How does a small helical protein hold on to a surface that is only partly greasy? The site here, on a DUF2799 domain-containing protein from Enterobacteriaceae, mixes hydrophobic and charged side chains along a helix, beside a loop with exposed backbone. A binder has to cover the nonpolar patches without stranding polar groups that it pulls out of water.

The target sequence is MPRILVFALLFALAGCQLDSTAHAPTTGKTHWQQVGFEDAVSGAVAKDSSTLAANYNAVKPNREAYLKGYASGQQKICRPDFLYTWGVNGKLFPASCDGVDQATQLRAAWQRGMDQGAHDALNNR

The starting design, a 66-residue minibinder, is QQMMRQMSPRFRQRFRQFQRQMRRLRRMMRQNGSPELEREMMRRQAGQFAEQLNDEEHIVMMELFL

A model of the two together, with the target as the first chain:
């Protein structure tokens, strides 16, 4: 019983350590491009405007700039060699790469990395 | 399950892929007799999956694991 609550609680608490942006309002196009870029390279699904508003305490997030940055991040990580290393590090297939044309090829490269990473962990135990 | 059918097709696909990966990892760890490594890697991957959920998806996942 405590393990289920601890699991959910640990996830919820991990999200509470954001820098306070209330003292430095976020209004710039460059900021939203960086937010989108970071979401894509972290493997997150692209956020809609209401989620961006809530997460960043923003009245009108610039979703057009966000999506430009997101596309930039996708081009950086949605590659077979990158996703092989992603898998070696034990990271789940990034949702940001699900929508690209070569997603099946990317999943194959990622799966090889995942298998190699698990094998490496067993050898180093 | 009725909740799985109310989720988006993309979320259902991601959840099935996550389940397959978890089963694959569990088999590999058990075949090599490393239960502590199994627990650590299972916790890490479940945490990663949970980080990607919106509020509605969190509710569904909580009900599946409770």

All structures and outcomes here come from a prediction model, so real binding may differ. Each step swaps residues in the binder and is compared with the running best, initially the starting design.

Q: What does Glu51→Arg + His58→Glu do? These binder residues, in helices 3 and 4, have no steady contact with the target.

A: The predicted effect is negative, and the model finds no reliable pose. Contacts do not explain this, though the altered charge pattern may matter.

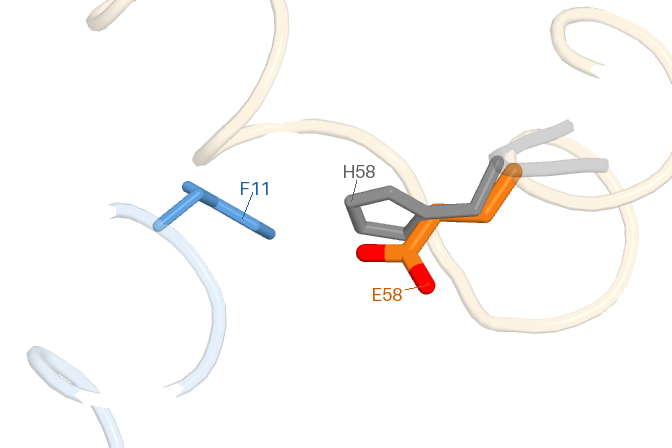
His58→Glu near target Phe11, overlaid on the earlier pose, with the old side chain gray, the new one orange and target residues blue. Here and below, any dashes link polar atoms that lie close in one sampled model; a bond that most other predictions lack is treated as absent in the text.

Q: Binder Arg44, in helix 3, hydrogen-bonds to the backbone of target Asn89. How does Arg44→Gln fare?

A: Predicted binding is weaker, with no trustworthy placement of the binder. Glutamine is shorter and uncharged, so it may fail to hold the target's loop in this arrangement.

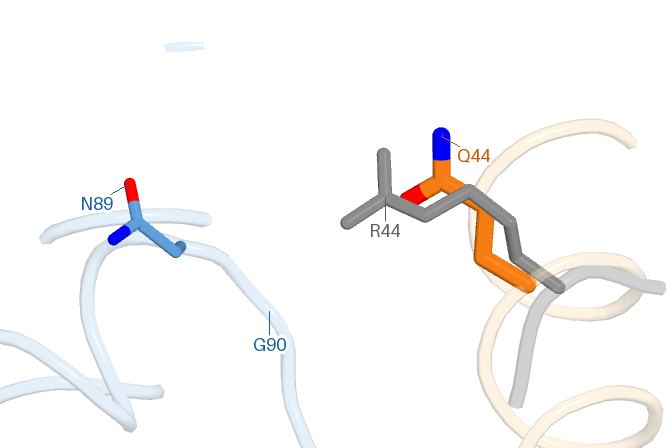
Arg44→Gln, overlaid on the earlier pose, with target Asn89 and Gly90.

Q: What about Leu37→Phe + Gln48→Asp, both in helix 3? Leu37 rests against target Ala121 and Leu122, while Gln48 lies along target Lys91 and Leu92 and hydrogen-bonds to the backbone of Gly90 and Leu92.

A: The pair is predicted to be harmful, and the pose becomes uncertain. The ring may crowd its patch, or aspartate, which cannot donate hydrogen bonds, may be a poor partner for the loop.

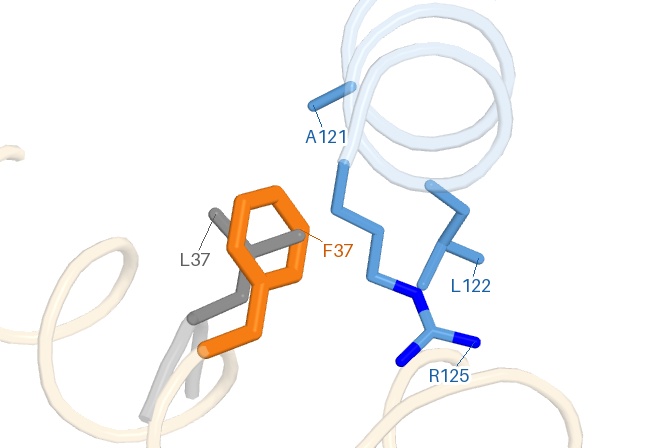
Leu37→Phe with target Ala121, Leu122 and Arg125.

Q: Binder Asn32, in helix 2, touches target Leu122 and makes a backbone hydrogen bond with target Arg125; Glu51 has no regular partner. What follows from Asn32→Ser + Glu51→Val?

A: Predicted affinity falls, and no pose is convincing. Serine may cover Leu122 less well, or valine may unsettle helix 3.

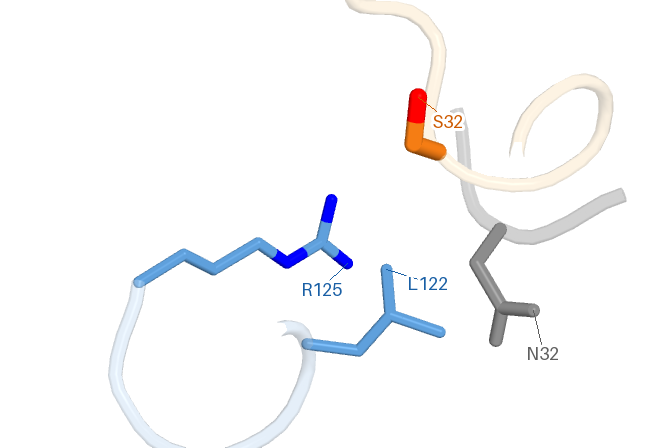
Asn32→Ser, overlaid on the earlier pose, with target Leu122 and Arg125.

Q: Binder Gln48 bonds to the target loop at Gly90 and Leu92, and Glu51 makes no lasting contact. What does Gln48→Phe + Glu51→Arg bring?

A: It is predicted to diminish binding, leaving the placement in doubt. Phenylalanine cannot replace glutamine's hydrogen bonds, but Arg51 also appears in an earlier setback, so either could be responsible.

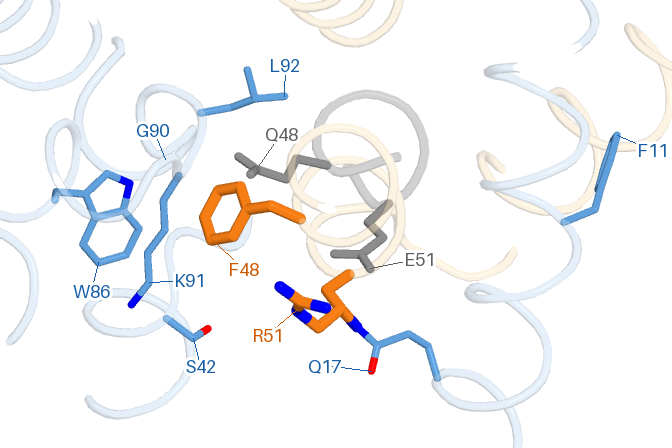
Gln48→Phe + Glu51→Arg with target residues including Ser42, Gly90, Lys91 and Leu92.

Q: Binder Arg24, in helix 2, leans on target Gln111 and forms a salt bridge with target Asp115. What is the effect of Arg24→Asn?

A: The swap is predicted to be harmful, and no dependable pose emerges. Short, neutral asparagine cannot make the salt bridge, which suggests that reach and positive charge both count here.

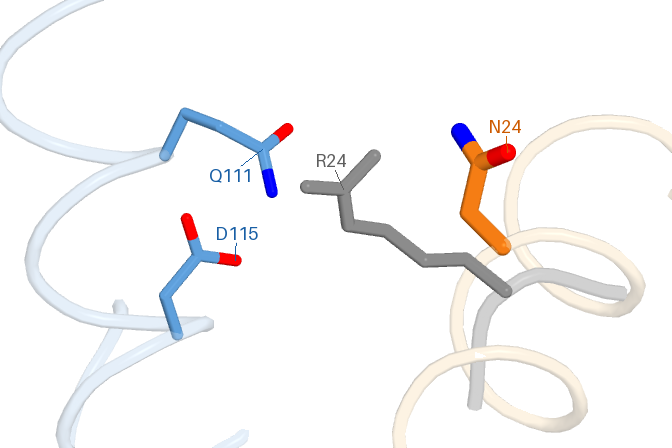
Arg24→Asn with target Gln111 and Asp115.

Q: How does Asn32→Val + Arg44→Gln compare? Asn32 meets target Leu122 and Arg125, and Arg44 bonds to the backbone of target Asn89.

A: The pair is predicted to be harmless but brings no gain, and is not kept. The binder adopts a different pose, with Val32 against target Phe37, Val41 and Phe82 and Gln44 without a steady partner. This other hydrophobic patch may offset what is lost, so the tie does not show that Arg44 is dispensable in the original pose.

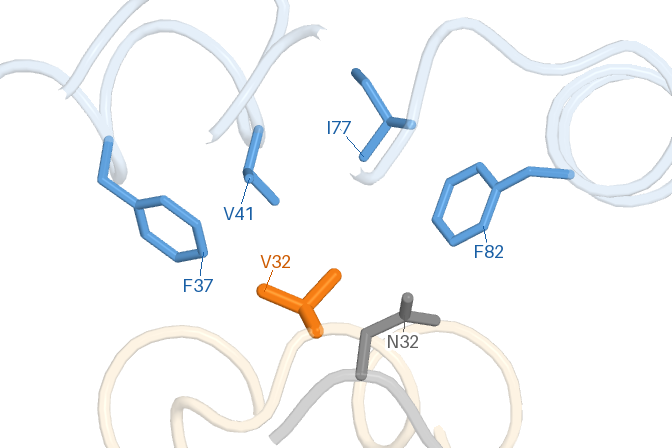
Asn32→Val with target Phe37, Val41, Ile77 and Phe82, the old binder overlaid on the new pose.

Q: Binder Gln17, in helix 2, touches and hydrogen-bonds to target Arg107, while Gln45, in helix 3, rests on target Leu92. What happens with Gln17→Asp + Gln45→Arg?

A: Predicted binding is stronger, and this becomes the running best. Asp17 forms a salt bridge with Arg107. Arg45 lies against target Gly90 and Met114 and hydrogen-bonds to the Met114 backbone, while binder Met28 gains contact with target His119. Charge pairing and arginine's long reach are both plausible causes, and this step cannot separate them.

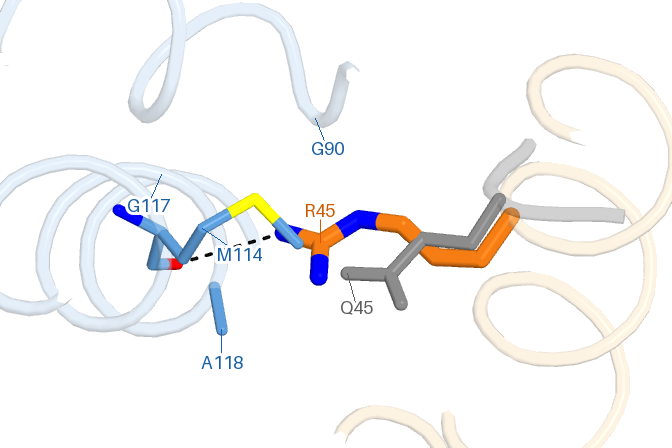
Gln45→Arg with target Gly90, Met114, Gly117 and Ala118, the old binder overlaid on the new pose.

Q: Binder Arg45 spans target Gly90 and Met114, and Gln48 now touches Gly90 and bonds to the backbone of target Asn89. What does Arg45→Val + Gln48→Trp do?

A: Predicted affinity falls sharply, and the model cannot settle on a pose. Valine lacks arginine's length and hydrogen-bond donors, and tryptophan may be too bulky beside the loop.

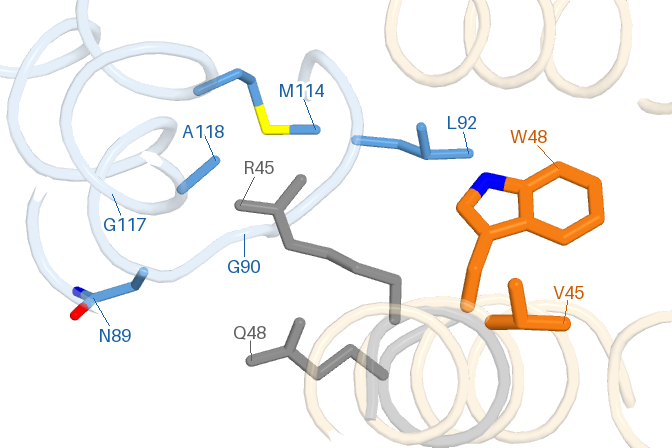
Arg45→Val + Gln48→Trp, overlaid on the earlier pose, with target residues including Asn89, Gly90 and Met114.

Q: Binder Ser34, in the loop between helices 2 and 3, hydrogen-bonds to target Arg125. How does Ser34→Gln fare?

A: The predicted effect is negative. Gln34 only grazes target Leu122, the pose shifts, and binder Met28 loses target His119. The longer side chain probably cannot reproduce serine's close bond at this turn.

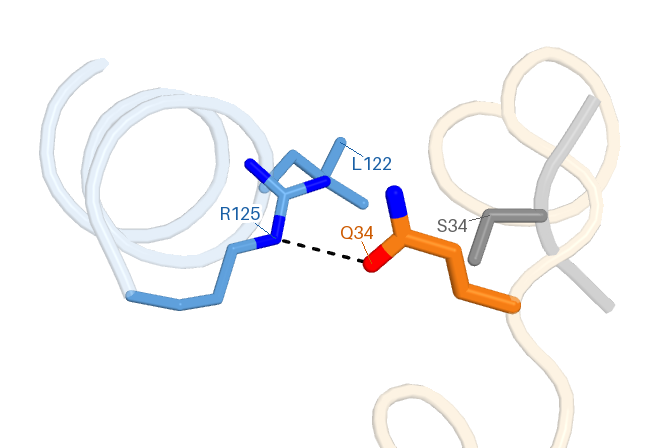
Ser34→Gln with target Leu122 and Arg125.

Q: What comes of Phe18→Trp + Arg45→Ser? Phe18, in helix 2, sits against target Leu92, and Arg45 touches target Gly90 and Met114, bonding to the latter's backbone.

A: Predicted binding is much weaker, with no credible pose. Both pairs that shorten Arg45 do badly, which hints that its reach matters, though the larger ring at 18 could also clash.

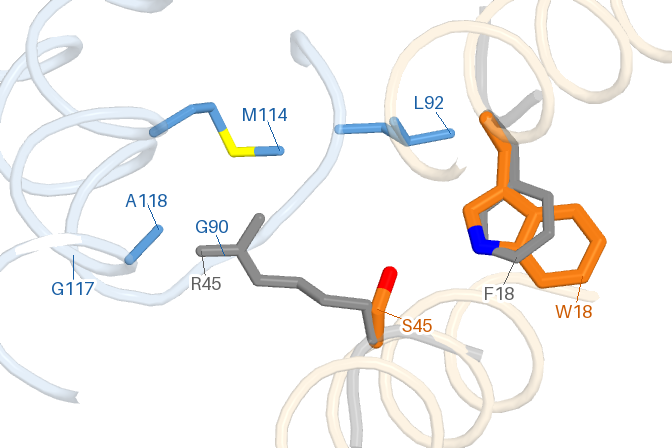
Phe18→Trp + Arg45→Ser, overlaid on the earlier pose, with target residues including Gly90, Leu92 and Met114.

Q: Binder Met61, in helix 4, has no steady contact with the target. What does Met61→Phe do?

A: It is predicted to boost binding and joins the running best. Phe61 makes no lasting target contact either, although binder Gln48 gains a hydrogen bond to the backbone of target Gly90. Any benefit is presumably indirect, perhaps through firmer packing within the binder.

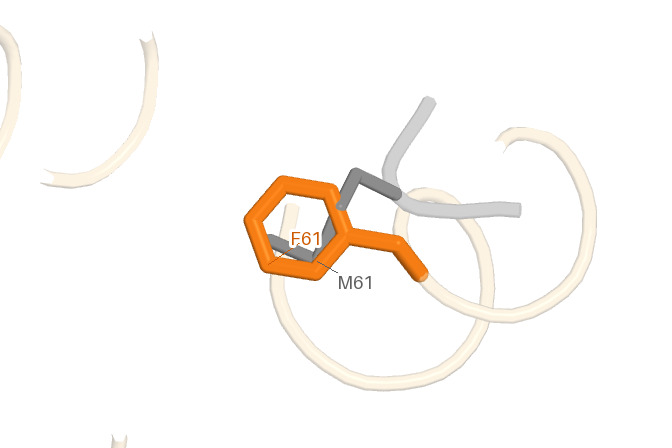
Met61→Phe, with no target residue close enough to draw.

Q: In helix 2, binder Arg10 touches target Val45, and Met28 lies over target Asp115, Ala118 and His119. What about Arg10→Ile + Met28→Phe?

A: Predicted affinity rises, and both swaps are carried forward. Ile10 keeps the Val45 contact, and Phe28 covers Ala118, His119 and Leu122. Binder Arg14 now engages target Leu92 and the Phe93 backbone, and Arg45 picks up its Met114 backbone bond again. Meanwhile binder Met41 leaves Ala118, and Gln48 loses backbone bonds to target Gly90 and Leu92. Isoleucine is a natural match for valine, and a ring may fill the space over the small alanine, but neither swap is tested alone.

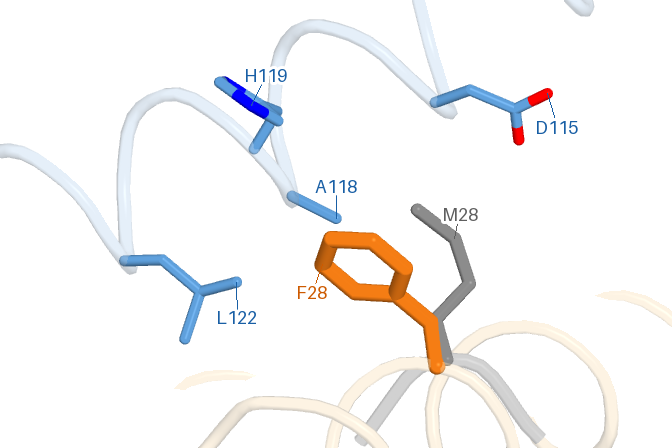
Met28→Phe with target Asp115, Ala118, His119 and Leu122.

Q: Binder Asn32 rests on target Leu122, and Gln52, in helix 3, just brushes target Ser42. What follows from Asn32→Val + Gln52→Ser?

A: The pair is predicted to be very harmful. The binder takes another pose, with Val32 against target Val41, Ile77 and Phe82 and Ser52 against target Asn124. Both designs carrying Val32 relocate, so valine may favor that other patch, a move that could cost more now that the original interface has improved.

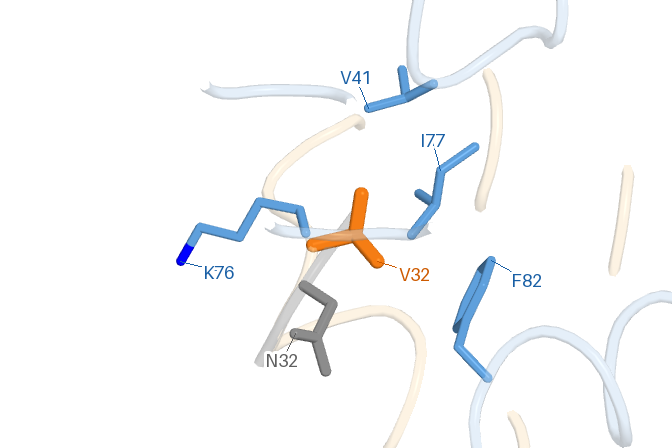
Asn32→Val with target Val41, Lys76, Ile77 and Phe82, the old binder overlaid on the new pose.

Q: How does Met29→Tyr + Gly33→Asp fare? Met29, in helix 2, contacts target Ala118, and Gly33, in the following loop, skims target Arg125.

A: Predicted binding is weaker. Tyr29 keeps the Ala118 contact and adds a hydrogen bond to its backbone, but Asp33 finds no steady partner and binder Arg45 loses its bond to target Met114. The stiff ring may fit less well than methionine, or the turn may need glycine's flexibility.

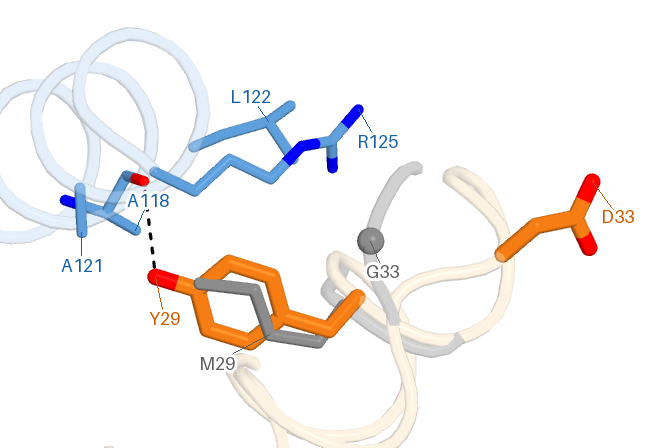
Met29→Tyr + Gly33→Asp with target Ala118, Ala121, Leu122 and Arg125.

Q: Binder Phe28 covers target Ala118, His119 and Leu122, and Leu37 meets target Ala121 and Leu122. What is the effect of Phe28→His + Leu37→Ile?

A: The predicted effect is strongly negative, and the pose is unresolved. Histidine is smaller and more polar than phenylalanine, while isoleucine branches closer to the backbone than leucine. Either could loosen this largely nonpolar contact.

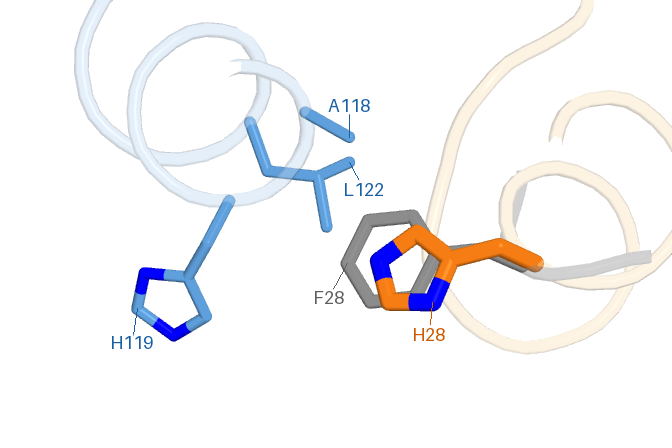
Phe28→His, overlaid on the earlier pose, with target Ala118, His119 and Leu122.

Q: What does Phe18→Met + Gln52→Leu bring? Phe18 presses against target Leu92, and Gln52 lightly touches target Ser42.

A: Predicted affinity falls steeply. Met18 still reaches Leu92 and Leu52 grazes it, but three other binder residues let go of target partners: Arg14 of the Phe93 backbone, Leu37 of Ala121 and Arg45 of the Met114 backbone. Phenylalanine's particular shape may help seat the binder, although Leu52 could share the blame.

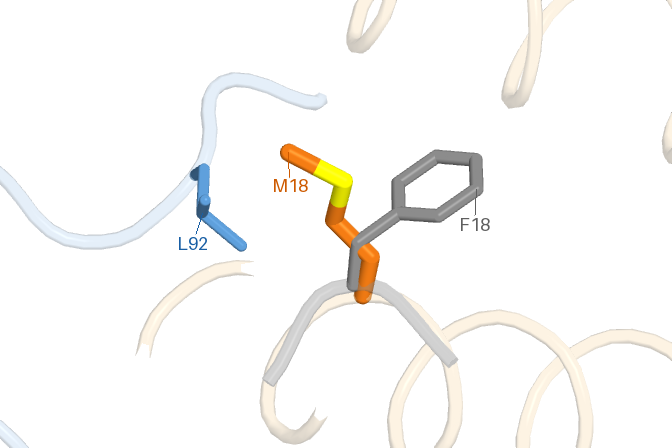
Phe18→Met with target Leu92.

Q: Binder Arg14, in helix 2, lies on target Leu92 and hydrogen-bonds to the backbone of target Phe93. What happens with Arg14→Glu?

A: It is predicted to diminish binding greatly, and no reliable pose remains. Arginine probably donates its bond to a backbone carbonyl, which glutamate's negative charge would repel.

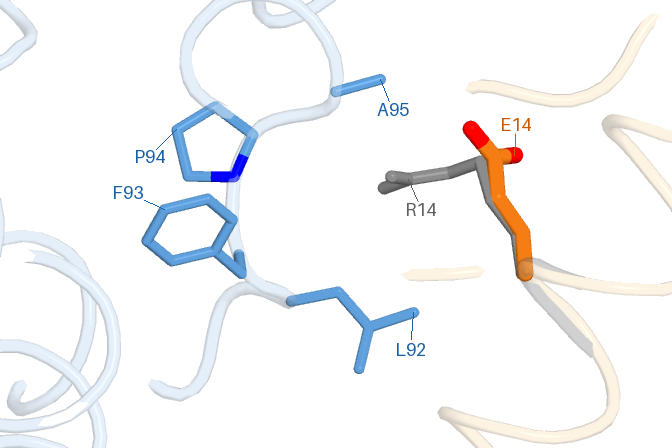
Arg14→Glu, overlaid on the earlier pose, with target Leu92, Phe93, Pro94 and Ala95.

Q: Binder Met29 reaches target Ala118. How does Met29→Val compare?

A: Predicted binding is far weaker. Val29 has no steady target contact, binder Leu37 trades target Ala121 for Arg125, and binder Met41 moves onto Ala118. Valine seems too short to span the gap, and its branching is also less suited to a helix.

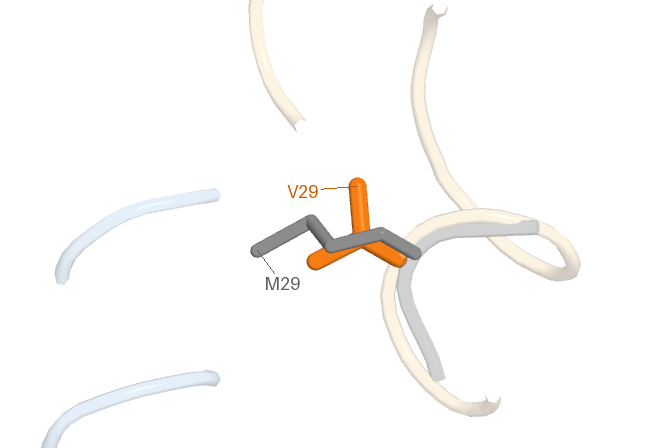
Met29→Val, the old binder overlaid on the new pose, with no target residue close enough to draw.

The best design overall carries Arg10→Ile + Gln17→Asp + Met28→Phe + Gln45→Arg + Met61→Phe. Its predicted binding is far stronger than that of the start, and its interface is modelled with confidence.

Its sequence is QQMMRQMSPIFRQRFRDFQRQMRRLRRFMRQNGSPELEREMMRRRAGQFAEQLNDEEHIVFMELFL

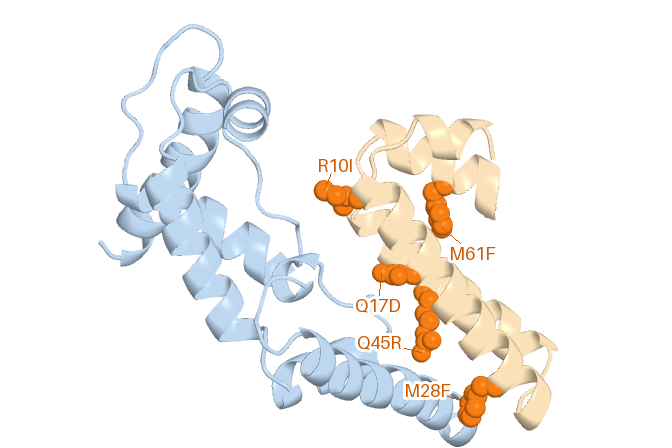
The whole final complex, with the target pale blue, the binder pale orange and side chains that differ from the start as orange spheres.

What does this target want from a binder? The predictions favor helices 2 and 3 laid across the target's helix from Arg107 to Leu122 and its loop around Leu92. They favor matched charges, with binder Asp17 facing target Arg107 and binder Arg24 facing target Asp115. Between these, binder Gln21 touches target Trp110 and Met114 and hydrogen-bonds to Gln111, though it is never varied. Exposed target backbone appears to suit long hydrogen-bond donors: Arg14 for Phe93, Arg45 for Met114 and Gln48 for Asn89.

The nonpolar patches favor well-fitted hydrophobic side chains on the binder: Ile10 on target Val45, Phe18 and Phe49 on target Leu92, and Phe28, Met29, Leu37 and Met41 around target Ala118, Ala121 and Leu122. Away from the interface, Phe61 is predicted to be helpful.

Single swaps argue against an acid at binder position 14, shorter side chains at 24, 29 and 44, and glutamine at 34. Paired swaps argue more tentatively against small residues at 45, an acid or ring at 48, and valine at 32, which accompanies a move to a different face of the target.